Designing an antibody against a YcgL domain

A histidine sits on a helix of this YcgL domain-containing protein from Gammaproteobacteria, offering a ring that can meet both polar and nonpolar partners. It shares the binding site with leucines, a proline-rich loop and several acidic residues. The binder is an antibody Fv.

Target sequence: MECVVYRSARKADTYLFVECAGGFSKVPAELLQHLGRLERVMDLDLAARPKLARTDSATVERHLVEDGYYLQLPPPVE

Starting design: VH: QVQLVQSGAEVRKPGASVKVSCKASGDIFLKYMFSWVRQAPGQGLEWMGSIKALPGSTAYAQKFQGRVTITADESTSTAYMELSSLRSEDTAIYYCARAELFRNWFESWGKGTLVTVSS VL: DIQMTQSPSTLSASIGDRVTITCRASEGISDKLAWYQQKPGKAPKLLIYKASRLQSGAPSRFSGSGSGTDFTLTISSLQPDDFATYYCQQTLKFPLTFGGGTKLEIK

This is the structural model for those sequences.
């Protein structure tokens, strides 16, 4: 599955993955408002990468299939 | 795994208030919506309200509007429900339940907190 | 508000039976329906989401079907662990609402 990764300018270290085919159409408006401006970071083929920095590709793919997006938050500070 | 640990049973008199806590563990608190669902003895499930941890927005069932307040504390990973002006009809088990943001189905449930309202 | 009507309210069945429980929404809710199992003294447990998607860890003998207003939970071959109360819930919009429950008892 191909997706696009965006970074929130408003929320530090926060990323939004969206399905290439659907764009932002399935992303809740409340979430987009909270994230503010989104800057495109990269295009990603989840089939080519089994692991990502903060999660695995299977987790991201399930959310993209079920919701049309995946929200990646910074890990807890500790 | 994910655990939702609720505060212990409460006994109150009519007219009082009660505040129940729900401490979440095992994942990033901000990823979730926390909801309160009650069940009176021998009765079904009744949604009271929810808080989306991000951005902190709340929604309440009209029946409880004005009497219920749902809050969340990210620093302690704890959601709270406060119910005021208690009546005997408020005697129930109060569950906290957790859903991913914007999904509205509850993958995890606390064990429940019995609140008894009696004179 | 969307009312959820379950039937039957009580169902008696034997181990090995195929069991069907129904849930009807007062307006169209697409596939926005979940099913929960609750045993006495325990919290509800998610079985099915999006009308037909089996929750991780739920037994494969449970299945859900339906769309729009009419929904069904099916247990293909009833086991001893399945005697419980079952609730449907619409997941479309607030206020979130539950059906009245179906108590499944040993015949």
């Amino acid at each position: 599955m191909e997706c696009v990764v965006y970074r929130s300018a408003r929320k530090a270290d926060t990323y939004l993955f969206v399905e290439c085919a659907g764009g932002f159409s399935k992303v809740p408006a409340e979430l987009l408002q909270h994230l503010g401006r989104l800057e495109r970071v990269m295009d990603l083929d989840l089939a080519a990468r089994p692991k990502l920095a903060r999660t695995d590709s299977a987790t991201v793919e399930r959310h993209l299939v079920e919701d049309g997006y995946y929200l990646q938050l910074p890990p807890p500070v500790e | 795994q994910v655990q939702l640990v609720q505060s212990g049973a409460e006994v109150r008199k009519p007219g009082a208030s009660v505040k129940v806590s729900c401490k979440a563990s095992g994942d990033i608190f901000l990823k979730y919506m926390f909801s309160w669902v009650r069940q009176a003895p021998g009765q079904g499930l009744e949604w009271m309200g929810s808080i989306k941890a991000l951005p902190g927005s709340t929604a309440y069932a009209q029946k409880f509007q004005g009497r219920v307040t749902i809050t969340a504390d990210e620093s302690t990973s704890t959601a709270y429900m406060e119910l005021s002006s208690l009546r005997s009809e408020d005697t129930a088990i109060y569950y906290c339940a957790r859903a991913e943001l914007f999904r509205n189905w509850f993958e995890s449930w606390g064990k429940g907190t019995l609140v008894t309202v009696s004179s | 508000d969307i009312q959820m009507t379950q039937s039957p309210s009580t169902l008696s069945a034997s181990i090995g039976d195929r069991v069907t429980i129904t849930c009807r929404a007062s307006e169209g809710i697409s596939d926005k329906l979940a099913w929960y199992q609750q045993k006495p003294g325990k919290a509800p447990k998610l079985l099915i989401y999006k009308a037909s998607r089996l929750q991780s860890g739920a037994p494969s003998r449970f299945s859900g079907s339906g769309s729009g207003t009419d929904f069904t939970l099916t247990i293909s071959s009833l086991q001893p662990d399945d005697f419980a109360t079952y609730y449907c819930q619409q997941t479309l919009k607030f206020p979130l609402t539950f059906g009245g429950g179906t108590k499944l008892e040993i015949k």

All structures and outcomes here are computed predictions, plausible but untested by experiment. Binder residues carry H: for the heavy chain or L: for the light chain, and target residues have no prefix. Numbering is sequential along each chain and follows no antibody scheme.

Problem: Are H:F102D and H:R103H together expected to increase affinity for the target?

Solution: No; a large decrease is expected. In the starting CDR-H3, H:F102 rests against P28, E30 and L31, while H:R103 forms salt bridges with E66 and D67. The variant cannot be placed reliably on the target. Plausibly, aspartate repels E30 and the mostly neutral histidine fails to replace arginine's charge, but their effects cannot be separated.

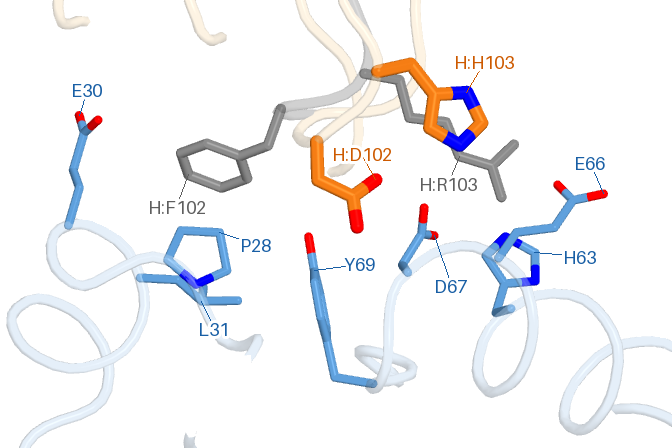
H:F102D and H:R103H are overlaid on the earlier pose near P28, E30, L31, E66 and D67, with old side chains gray, new ones orange and target residues blue. Only one of the repeated predictions is pictured each time, with dashes for its possible hydrogen bonds; the text goes by what most predictions agree on, which may be fewer bonds.

Problem: If H:E100H were made, would you predict a stronger or weaker binder?

Solution: Weaker, by prediction. H:E100 in CDR-H3 lies near the like-charged D67, so removing its charge might seem helpful. However, it also hydrogen bonds to H63. That bond may be worth more than the repulsion costs, though the variant's position is too uncertain to confirm this.

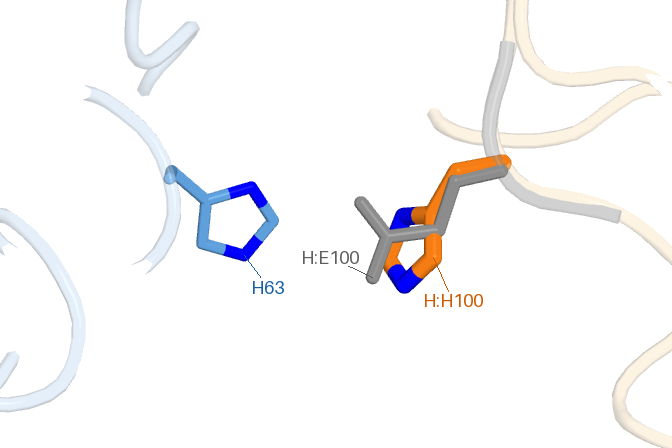
H:E100H is shown beside target H63.

Problem: With H:R103N and L:Y49R, is the binder predicted to hold on as well as before?

Solution: No, its modelled hold is far weaker. Asparagine cannot make the salt bridges of H:R103, and the framework residue L:Y49 had both touched and hydrogen bonded to E66. No dependable binding arrangement emerges, so the new light-chain arginine apparently does not make up for the losses.

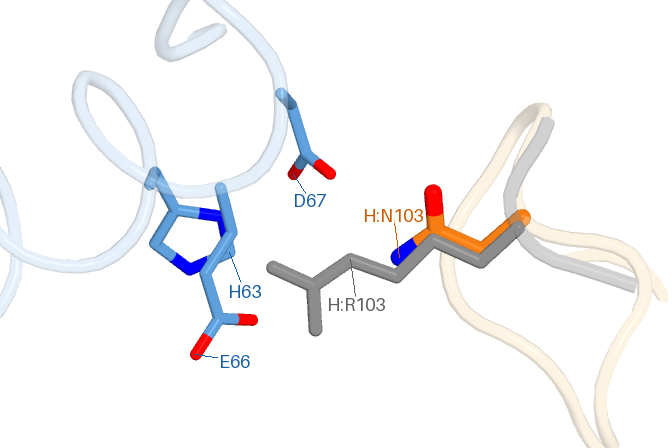
H:R103N is shown with H63, E66 and D67.

Problem: Is the combination of H:L54Q, H:P55R, H:R103L and L:R53N expected to impair binding?

Solution: Yes, predicted binding is severely impaired. H:L54 and H:P55 in CDR-H2 lie against H34, while H:R103 and the CDR-L2 residue L:R53 both pair with E66. The variant has no clear placement. It puts polar groups at a nonpolar contact and strips positive charge from beside an acidic patch, and either could hurt.

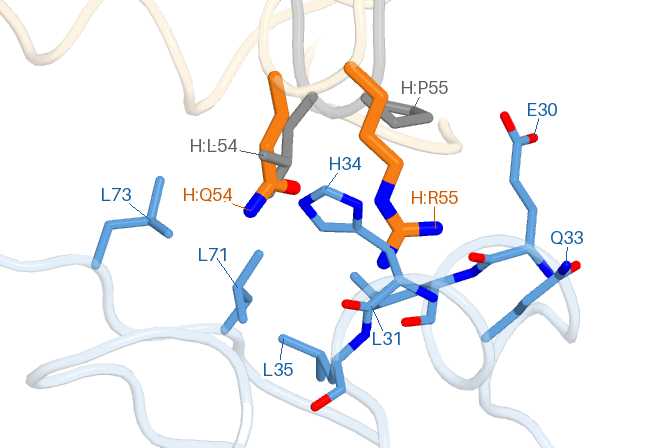
H:P55R and H:L54Q are overlaid on the earlier pose near E30, H34, L35 and L73.

Problem: How would you describe the likely impact of H:P55L on binding?

Solution: Positive, according to the prediction. Proline touches H34, and leucine keeps that contact while also reaching E30. Its longer nonpolar side chain probably covers more of the helix surface. This variant replaces the start as the best design so far.

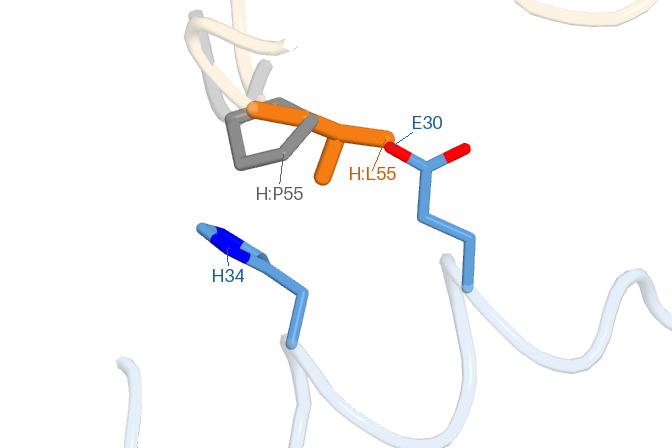
H:P55L is shown with E30 and H34.

Problem: If we introduced H:S57T, should we expect the binder to improve?

Solution: No, expect no meaningful change. Serine and threonine each offer a hydroxyl at this CDR-H2 position, and each hydrogen bonds to E30. Elsewhere H:I28 picks up contact with L73, without evident benefit. The best design so far keeps its serine.

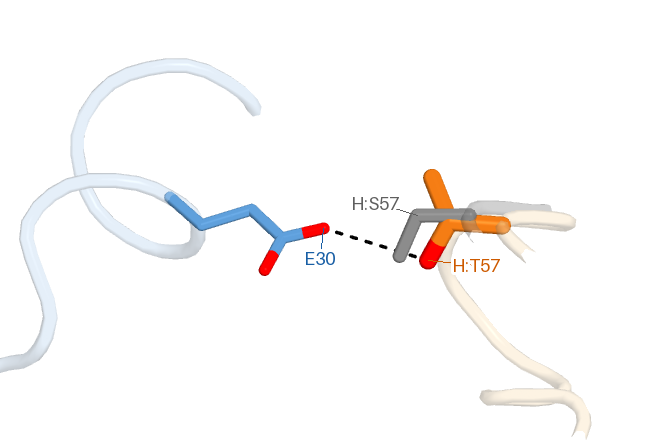
H:S57T is shown beside E30.

Problem: Are L:Y49D and L:K50R expected to raise affinity?

Solution: No; it is expected to stay about the same. Aspartate gives up the tyrosine's hydrogen bond and close contact with E66. In CDR-L2, arginine keeps the lysine's bond to the E66 backbone and adds packing and a salt bridge with that residue. The loss and gain may cancel, and neither replacement is kept.

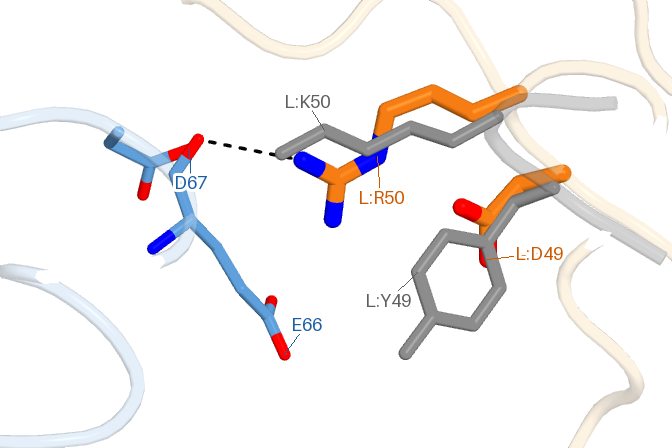
L:K50R and L:Y49D are shown with E66 and D67.

Problem: If H:I28L, H:L30S, H:F102P and L:Y49F were made, would you call the result stronger or weaker?

Solution: Predicted binding is weaker. H:P102 meets D67 and Y69, leaving the P28, E30 and L31 surface that phenylalanine covered. L:F49 lacks the hydroxyl that bonded to E66 and only grazes it. In CDR-H1, H:L28 reaches L73 as well as P76, H:K31 loses L73, and position H:30 remains peripheral. Losing the CDR-H3 ring is a plausible cause, though it is not isolated.

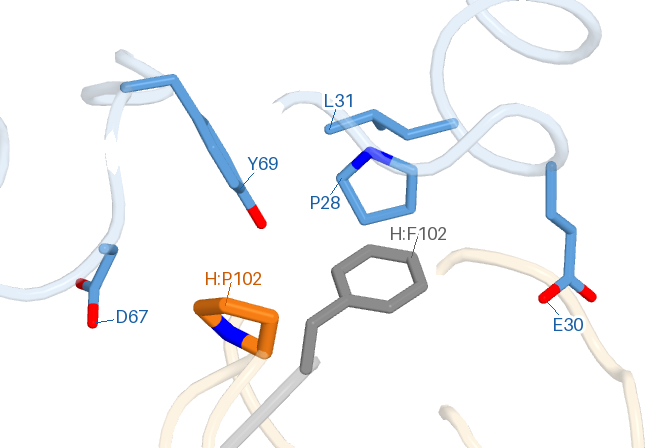
H:F102P is shown with P28, E30, L31, D67 and Y69.

Problem: Should a variant with H:I28A, H:K31L, H:L54T and L:R53K still hold the target as well?

Solution: No, it is predicted to hold much less well. Alanine loses the contact of H:I28 with P76. H:T54 bonds to H34 through its backbone but gives up leucine's packing against H34 and L73. Position H:31 still meets L73, and L:53 loses what is by now only a faint contact with E66. The smaller side chains at H:28 and H:54 may leave too little nonpolar surface buried.

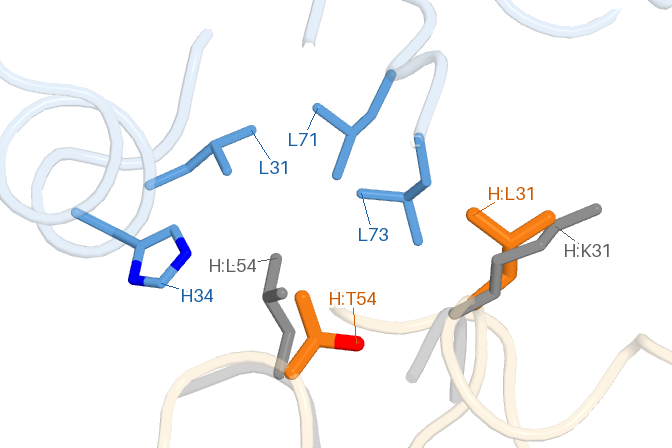
H:L54T and H:K31L are shown with target L31, H34, L71 and L73.

Problem: Do H:L55F, H:S57D, H:L101Y and H:R103S together impair predicted binding?

Solution: Yes, it is computed to be greatly impaired. Beforehand, H:L55 covers E30 and H34, H:S57 bonds to E30, and H:L101 just brushes L71. The new contacts cannot be established, but aspartate would bring a negative charge close to E30, and serine cannot preserve the salt bridges of H:R103. Both are likely liabilities.

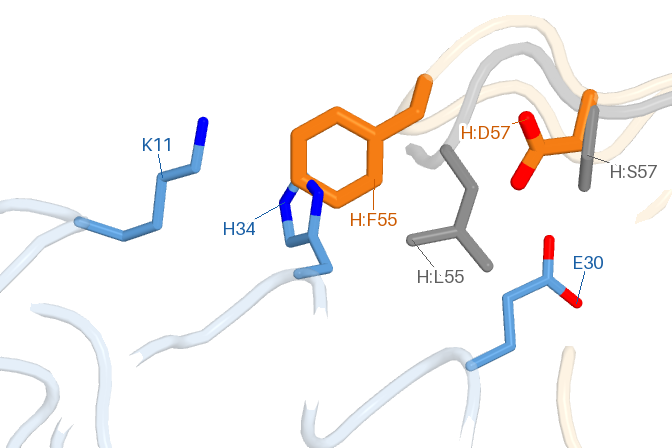
H:L55F and H:S57D are overlaid on the earlier pose near K11, E30 and H34.

Problem: What impact on binding would you expect from H:L55Y with H:R103K?

Solution: A strongly negative one is predicted. The direct contacts do not explain it, since tyrosine still meets E30 and H34, and lysine still pairs with E66 and D67. Elsewhere, however, hydrogen bonds disappear between H:S57 and E30, H:E100 and H63, and L:Y49 and E66. The bulkier ring or the shorter cation may shift the fit of the whole interface.

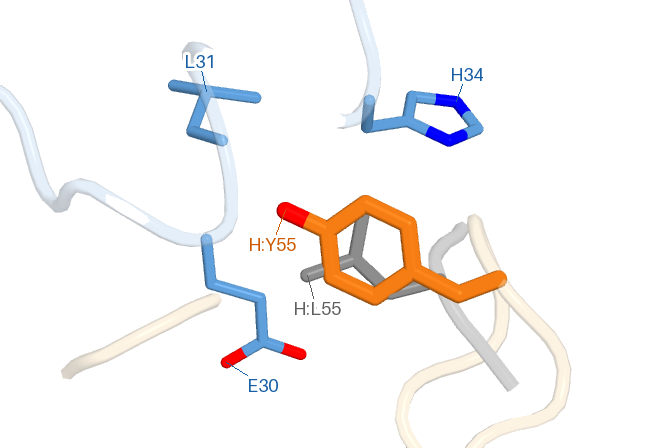
H:L55Y is shown with E30, L31 and H34.

Problem: If we introduced H:L30V, H:K31F, H:L54V and H:L55N, should we expect an improvement?

Solution: No, expect a steep decline. In the best design so far, H:K31 and H:L54 lean on L73, H:L30 skims it, and both H:L54 and H:L55 meet H34. The variant's binding geometry is unresolved. Shorter valine and polar asparagine may cover the helix poorly, although the CDR-H1 replacements could also contribute.

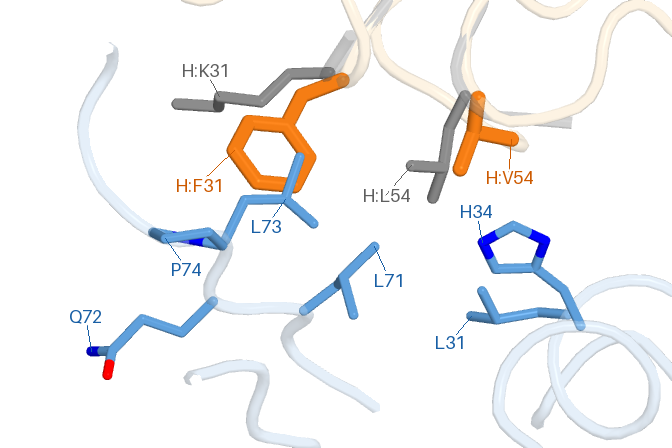
H:K31F and H:L54V are overlaid on the earlier pose near H34, L71 and L73.

Problem: Is H:R103N alone expected to increase affinity?

Solution: No; a decrease is expected. The salt bridges with E66 and D67 give way to a glancing contact with D67. This variant isolates the position, and it suggests that the acidic pair needs a partner with the reach and positive charge that asparagine lacks.

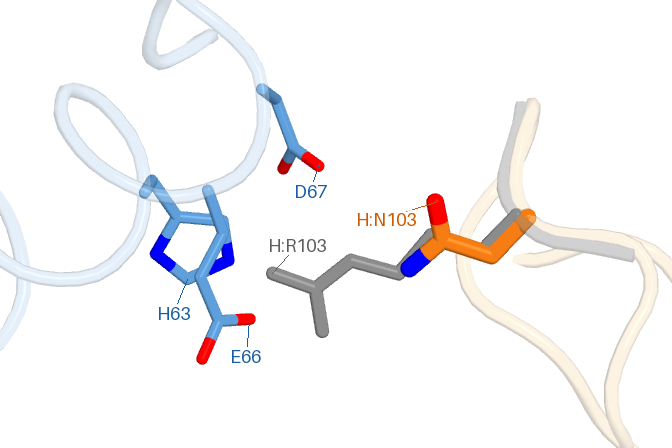
H:R103N is shown near H63, E66 and D67.

Problem: If H:L30F and H:F102H were made, would you expect a stronger or weaker binder?

Solution: Much weaker, as modelled. H:L30 hardly reaches L73, whereas H:F102 sits against P28, E30 and L31. No trustworthy complex is obtained for the variant. Histidine may be too polar to stand in for phenylalanine, or the added bulk at H:30 may disturb CDR-H1.

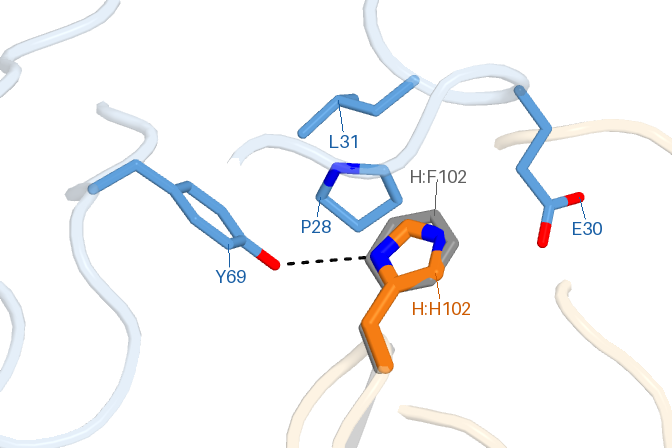
H:F102H is shown with P28, E30, L31 and Y69.

Problem: With H:F34Y, H:K52R, H:L54Y and L:T91I, is the binder expected to hold on as well as before?

Solution: Yes, and it is predicted to hold even better. H:Y54 keeps leucine's contacts with H34 and L73, extends to L31, L35 and L71, and bonds to H34 through its backbone. H:R52 preserves the salt bridge with E30, while H:34 and L:91 make no lasting target contact before or after. Elsewhere H:R103, H:W105 and L:K50 settle against E66, and L:Y49 loses its hydrogen bond to it.

An aromatic ring filling the leucine-lined surface is the most apparent explanation, but no variant tests it alone. All four replacements enter the best design so far.

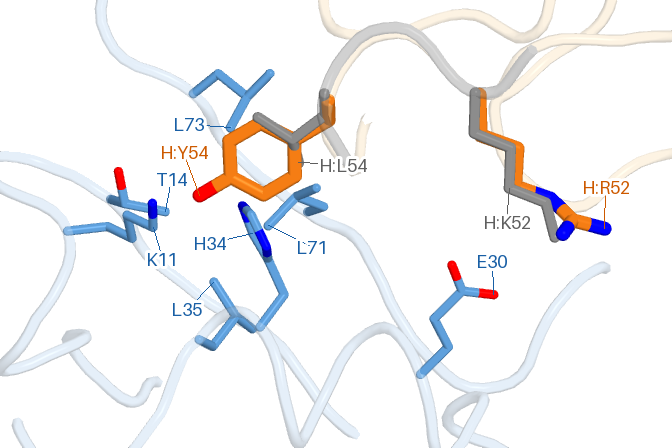
H:L54Y and H:K52R are shown with E30, H34, L35, L71 and L73.

Problem: Are L:D31Y and L:Y49L expected to impair binding?

Solution: No, they improve predicted binding. The contacts do not show why. Position L:31 in CDR-L1 has no persistent target contact in either form, and L:49 loses its marginal touch on E66. L:K50 even gives up its packing and backbone hydrogen bond with E66. Removing a negative charge might suit this acidic site, but that is conjecture. Both replacements are kept.

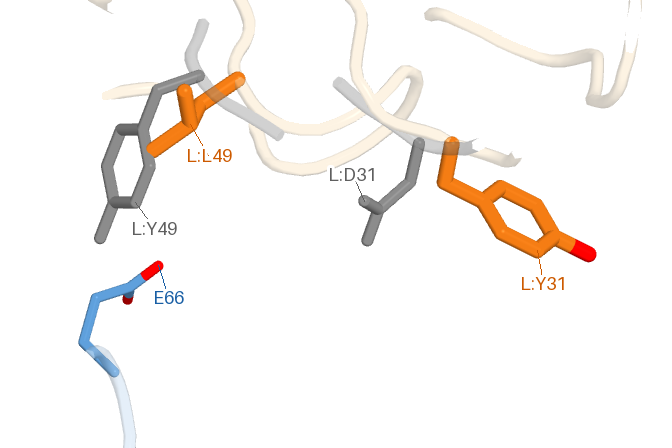
L:Y49L and L:D31Y are shown with E66.

The overall best design carries H:F34Y, H:K52R, H:L54Y, H:P55L, L:D31Y, L:Y49L and L:T91I. It is predicted to bind far better than the start, and its interface is modelled with confidence.

Final design: VH: QVQLVQSGAEVRKPGASVKVSCKASGDIFLKYMYSWVRQAPGQGLEWMGSIRAYLGSTAYAQKFQGRVTITADESTSTAYMELSSLRSEDTAIYYCARAELFRNWFESWGKGTLVTVSS VL: DIQMTQSPSTLSASIGDRVTITCRASEGISYKLAWYQQKPGKAPKLLILKASRLQSGAPSRFSGSGSGTDFTLTISSLQPDDFATYYCQQILKFPLTFGGGTKLEIK

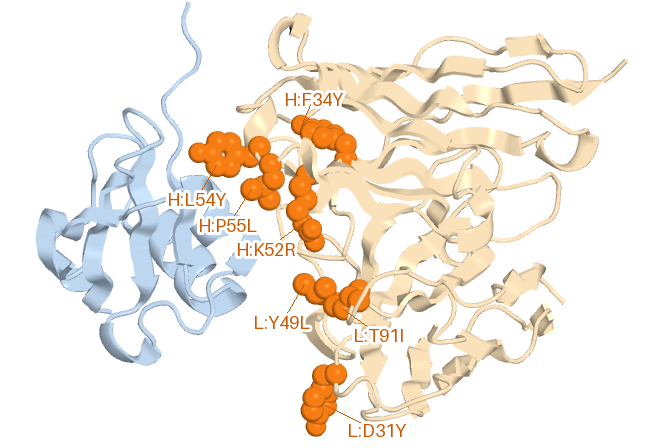
The whole final complex is shown with the target pale blue, the binder pale orange and side chains that differ from the start as orange spheres.

The predictions favor a binder that covers H34 and the nearby leucines with substantial side chains: leucine at H:55, which helps on its own, and tyrosine at H:54, which succeeds as part of a group. They also favor phenylalanine at H:102 against P28, E30 and L31, with H:I28 and H:K31 meeting the loop at P76 and L73.

Around the acidic residues, the predictions favor positive charges and hydrogen bond donors. E30 takes a basic residue at H:52 and a small hydroxyl side chain at H:57. E66 and D67 are best served by arginine at H:103, supported at E66 by H:W105, L:K50 and L:R53, while tyrosine at L:49 is dispensable.

The clearest replacements to avoid are H:R103N and H:E100H, each of which lowers predicted binding alone. Combined replacements also argue, less directly, against other substitutes for H:R103, even lysine, against giving up H:F102, and against glutamine, threonine or valine at H:54.